# Shaping a Minibinder Against an Rrf2 Family Regulator

The target was an Rrf2 family transcriptional regulator from Armatimonadota.

Target sequence: MISSRGKYATRALLHLAQREGQAPVSIQEISERQVIPLKFLEQILLTLKQAGFVTSRKGPGGGYQLAKSATKISLGEVVRVFEGPLALVSCASVTRFGECGCPHPEVCGLREVWIEARHALAQVLDLTTFADIVQRQSHLEAGHHAIHDFSI

Starting binder sequence: QTLADKFFDVLDERAGDDDGKRAELLFAVDDIMKRAYGIDLFALAENEEDYDLEEEFSGEVEDEEVEEVAEEHGVSPEELEELLREIVRRLLQ

Nothing was measured in a laboratory: every structure was predicted, and every effect was judged from a computed score for the interface.

## The second helix and its neighbors

The first step put tyrosine in place of the binder's Asp31, a second-helix residue that formed a salt bridge with target Arg5. The variant was far inferior by the score, so the starting sequence remained the working design. No reliable bound arrangement emerged, possibly because a bulky, neutral ring could not replace the charge pairing.

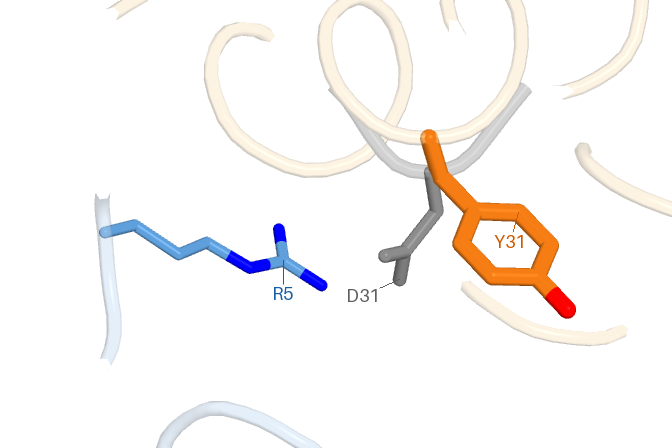
Tyrosine in place of Asp31 beside target Arg5, with the old side chain gray, the new one orange and the target blue. Dashes in these pictures mark polar contacts in a single prediction; a bond that most other predictions lack is treated as absent in the text.

Histidine was next tried in place of Leu26, which rested against target Phe40 and Gln43. This design was expected to be a much weaker binder and was set aside. It could not be placed on the target with confidence, suggesting that a polar ring suited the surface beside Phe40 poorly.

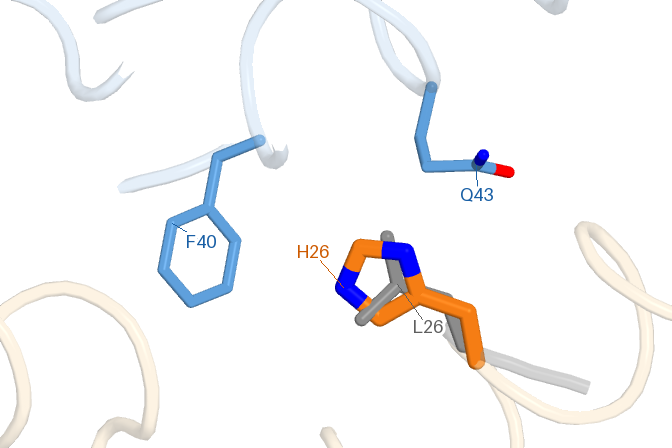
Histidine in place of Leu26, with target Phe40 and Gln43.

One helical turn earlier, serine went in place of Arg22, which lay against target Gln43. The score rated the result inferior, and arginine stayed. Serine made a hydrogen bond to Gln43, but this probably did not repay the lost packing of the longer side chain.

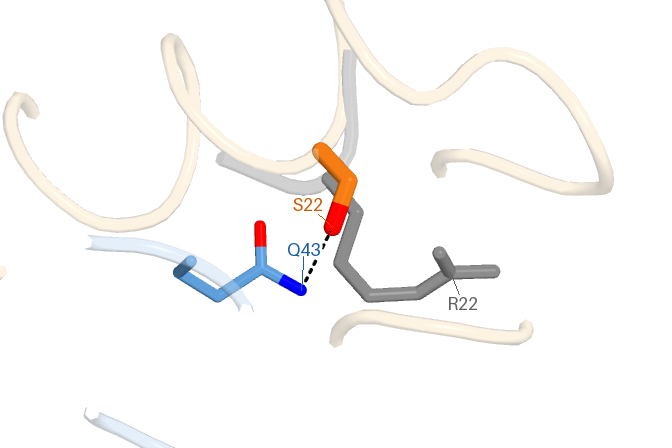
Serine in place of Arg22, with target Gln43.

The fourth step combined glutamine in place of Phe8 with leucine in place of Asp19. Phe8, on the first helix, contacted target Lys39, Phe40 and Gln43, while Asp19, on the second, only grazed target Gln43 and Leu46. A much weaker binder was predicted, and both substitutions were dropped. Gln8 retained only Lys39, and Leu19 settled against Leu46. The binder's Ala23 replaced Arg22 against Gln43, and its Phe42 lost target Ile44. Removal of the aromatic ring was a plausible cause, although the pair could not be separated.

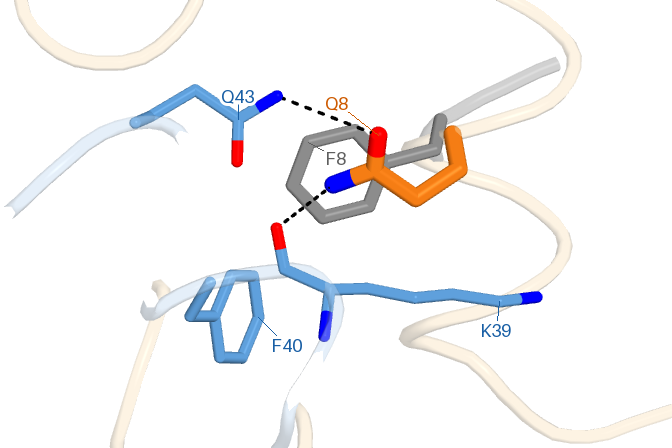
Glutamine in place of Phe8, with target Lys39, Phe40 and Gln43.

Farther along the second helix, glutamate was put in place of Arg35, whose positive charge sat near target Arg96. The score was essentially unchanged, and the working design stood. Glu35 found no lasting partner, while the binder's Phe7 gained contact with target Phe40. The apparent repulsion had probably cost little.

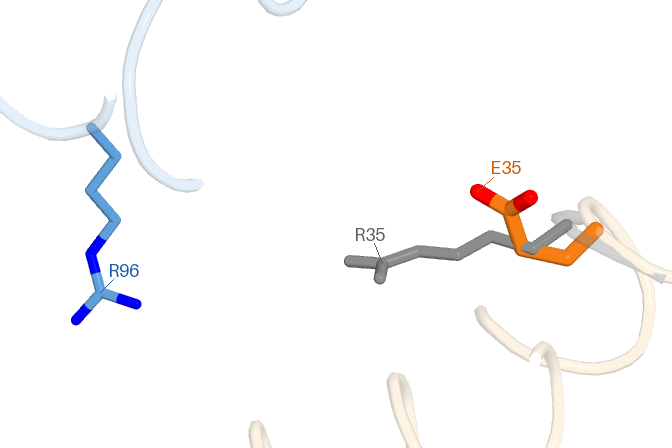
Glutamate in place of Arg35, with target Arg96.

## Around target Arg5

On the third helix, methionine was introduced in place of Phe42, which touched target Ser4, Arg5, Tyr8, Phe40 and Ile44. Superior by the score, this variant became the working design. Methionine touched the same residues, so the contacts alone did not explain the gain; its flexible chain may have fitted them more comfortably.

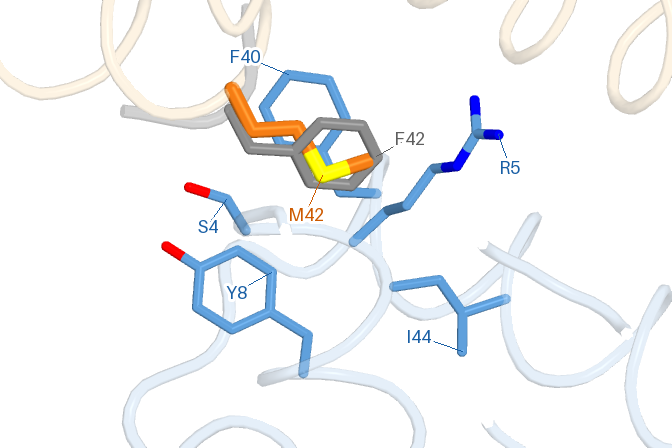
Methionine in place of Phe42, among target Ser4, Arg5, Tyr8, Phe40 and Ile44.

The seventh step revisited the salt bridge to target Arg5, with glutamate in place of Asp31. The design was expected to bind far more weakly, and aspartate was retained. The bridge survived, although the binder's Phe27 lost target Thr47. Since tyrosine had also fared badly, the position seemed to require both a negative charge and a short reach.

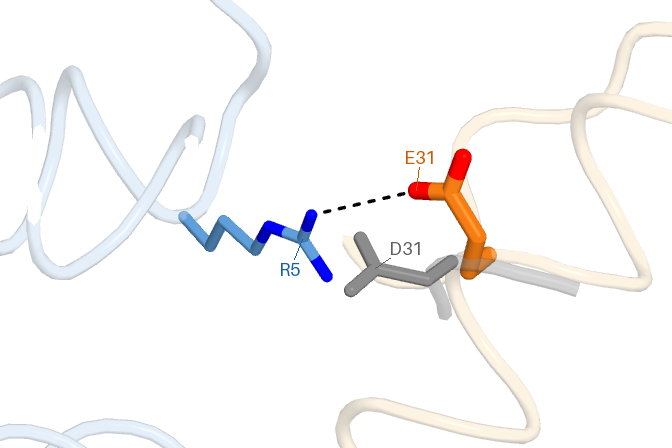
Glutamate in place of Asp31, with target Arg5.

Leucine was then tested in place of the neighboring Asp30, which also formed a salt bridge with target Arg5. By the score it was far inferior, and it was discarded. The prediction gave no dependable complex, which suggested that Arg5 needed both acidic partners.

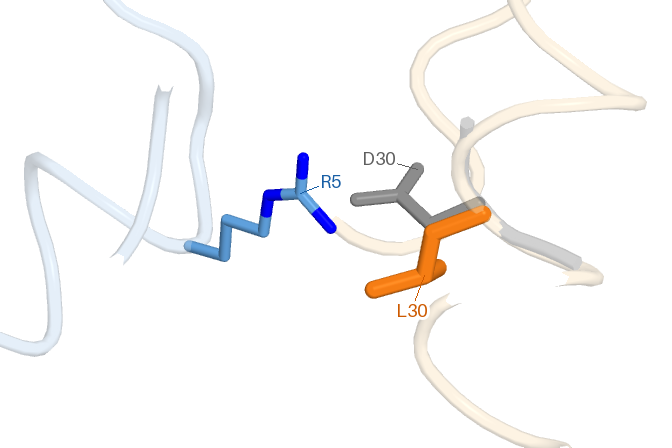
Leucine in place of Asp30, with target Arg5.

## Around target Phe40

The ninth step placed methionine in place of Ala4 on the first helix and valine in place of Ala45 on the third. Ala4 had no stable contact, whereas Ala45 touched target Phe40. Together they gave a predicted stronger binder, and both entered the working design. Met4 reached target Pro37, Lys39 and Phe40, while Val45 stayed on Phe40 and was joined there by the binder's Glu46. The binder's Phe27 lost target Thr47 and Phe82. Fuller burial of Phe40 may have helped, but neither substitution could be credited alone.

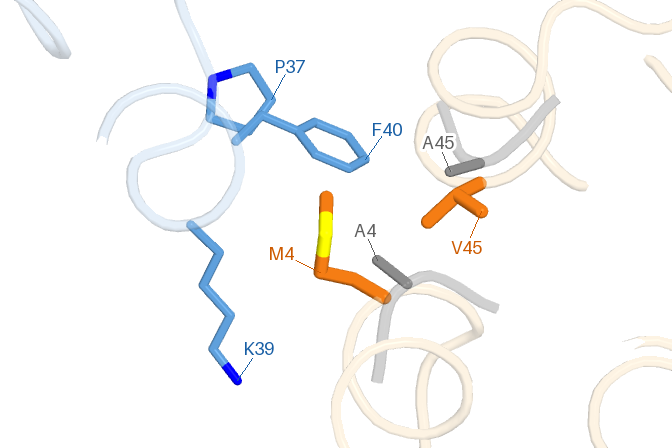
Methionine in place of Ala4 and valine in place of Ala45, with target Pro37, Lys39 and Phe40.

Glutamate followed in place of Met42, which at this point contacted target Ser4, Arg5, Tyr8 and Phe40. The result was far inferior by the score, so methionine remained. Glu42 kept only Ser4 and Phe40, formed no salt bridge with Arg5, and left several neighboring contacts rearranged. A site that accepted phenylalanine and methionine was probably too nonpolar for a carboxylate.

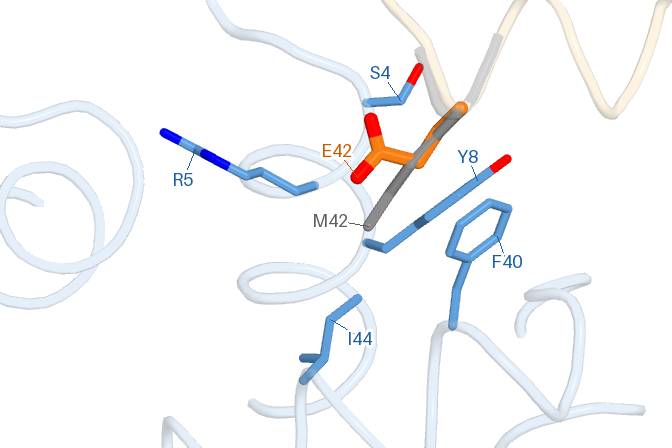
Glutamate in place of Met42, among target Ser4, Arg5, Tyr8, Phe40 and Ile44.

Back on the first helix, leucine went in place of Phe7, which only brushed target Phe40. This variant was expected to be a stronger binder and was carried forward. Leu7 sat against Phe40, and the binder's Phe27 recovered target Thr47 and Phe82. The smaller, branched side chain perhaps fitted beside the target's ring more easily.

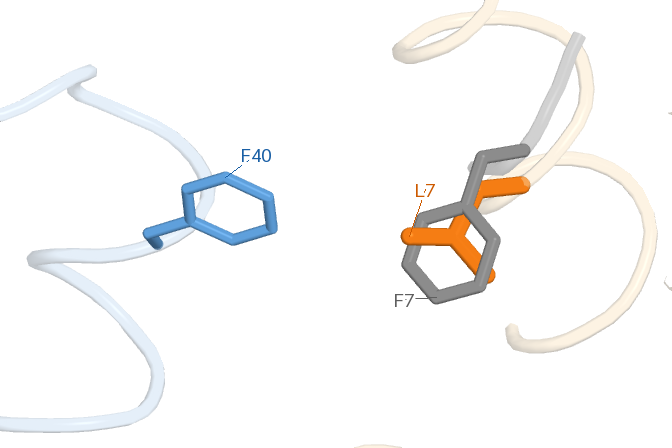
Leucine in place of Phe7, with target Phe40.

## The rim and center of the interface

The twelfth step put aspartate in place of Gly20, a second-helix residue in marginal contact with target Leu46 and Gln50. The score hardly moved, and glycine was kept. Asp20 hydrogen-bonded to Gln50, while the binder's Phe27 lost target Thr47. A bond at the rim, in competition with water, may have been worth little.

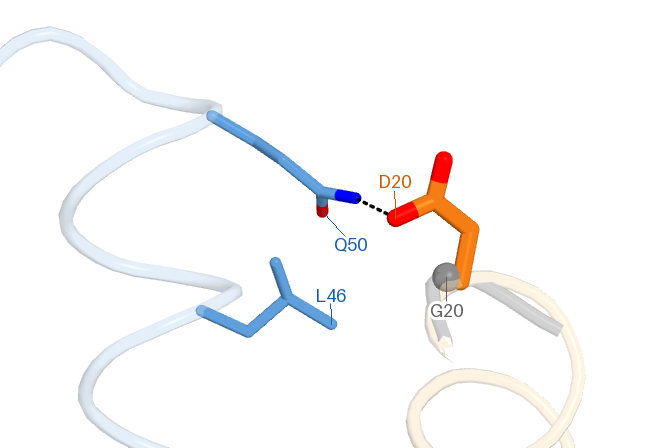
Aspartate in place of Gly20, with target Leu46 and Gln50.

Valine in place of Ala23 was then paired with phenylalanine in place of Met42. Ala23 touched target Gln43, and Met42 touched target Ser4, Arg5, Tyr8 and Phe40. Predicted binding was comparable, and neither substitution was adopted. Val23 added target Leu46, Phe42 kept methionine's partners, and the binder's Phe27 lost target Gln43 and Ile44. Valine might have offset the return to phenylalanine, but it was never tested alone.

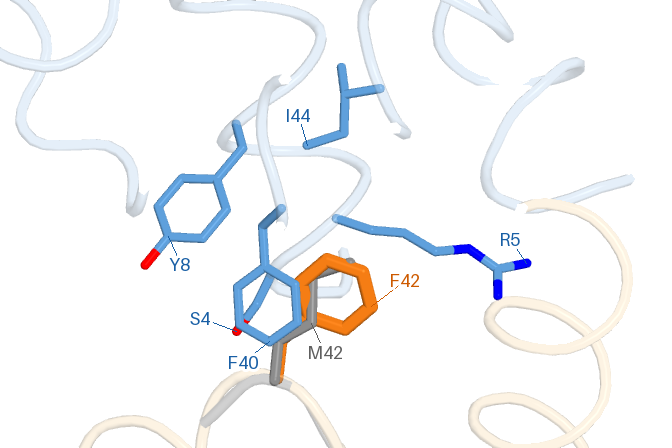
Phenylalanine in place of Met42, among target Ser4, Arg5, Tyr8, Phe40 and Ile44.

On the third helix, phenylalanine was tried in place of Ala43, which scarcely reached target Ser4. The variant scored about level with the working design and was not retained. The ring made equally faint contact, so its added bulk probably lay outside the interface.

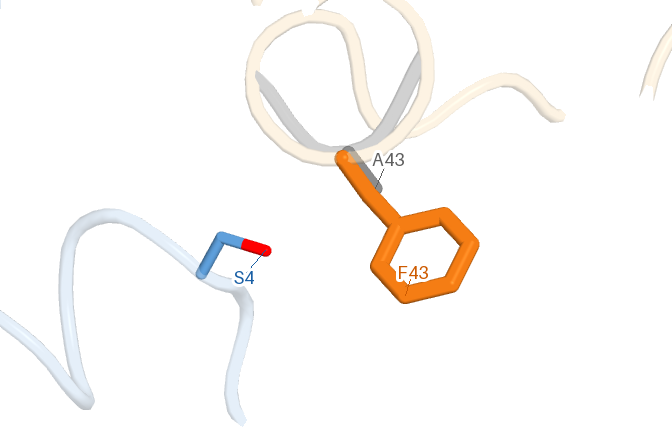
Phenylalanine in place of Ala43, with target Ser4.

The next step put glycine in place of Phe8, whose ring lay against target Lys39, Phe40 and Gln43. A far weaker binder was expected, and phenylalanine stayed. Gly8 held none of these contacts, and the binder's Met4 also lost Lys39. Together with the earlier glutamine variant, this pointed to a need for nonpolar bulk, though glycine may also have loosened the helix.

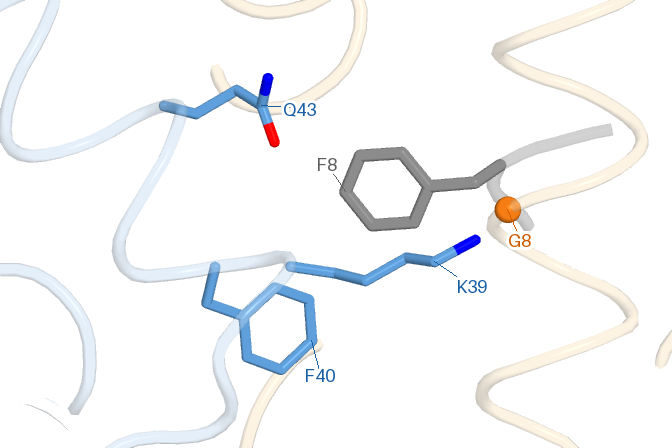
Glycine in place of Phe8, with target Lys39, Phe40 and Gln43.

Lysine in place of Phe27 was combined with glutamate in place of Asp40. Phe27, on the second helix, contacted target Arg5, Gln43, Ile44, Thr47 and Phe82, with a backbone hydrogen bond to Arg5. Asp40, in a loop, lay against target Ser4 and hydrogen-bonded to its side chain and backbone. The pair proved far inferior by the score and was rejected. Lys27 kept only the Arg5 interactions, Glu40 preserved the hydrogen bonds while leaning on target Ser3, and the binder's Met42 lost target Tyr8. Lost aromatic packing seemed the likelier cause, but neither substitution was isolated.

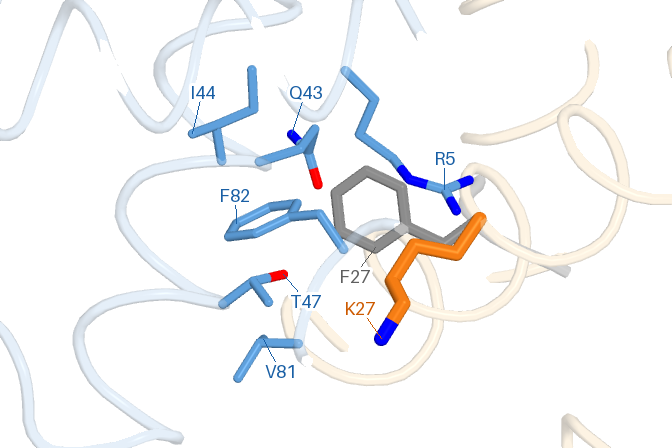
Lysine in place of Phe27, with target Arg5, Gln43, Ile44, Thr47, Val81 and Phe82.

## The interface as a whole

The best design carried Met4, Leu7, Met42 and Val45. It was far superior to the start by the score, and its interface was predicted with confidence.

Final binder sequence: QTLMDKLFDVLDERAGDDDGKRAELLFAVDDIMKRAYGIDLMALVENEEDYDLEEEFSGEVEDEEVEEVAEEHGVSPEELEELLREIVRRLLQ

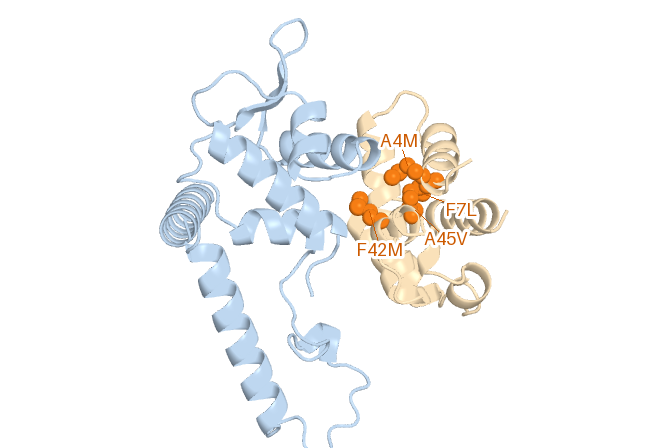
The final complex, with the target pale blue, the binder pale orange and the side chains that differ from the start as orange spheres.

The predictions favored a nonpolar enclosure around target Phe40, built from the binder's Met4, Leu7, Phe8, Leu26, Met42 and Val45. Shape appeared to matter more than size, since leucine at position 7 and methionine at 42 each outscored phenylalanine. Around target Arg5, they favored keeping the binder's Asp30 and Asp31. The best design also retained Phe27 across the adjoining surface and Asp40 against target Ser4, although neither was tested alone.

The predictions disfavored polar or charged residues in the nonpolar cluster, removal of the ring at position 8, shortening Arg22 to serine, and replacing either aspartate beside target Arg5, even with glutamate at position 31. Peripheral substitutions at binder positions 20, 35 and 43 offered no clear predicted gain.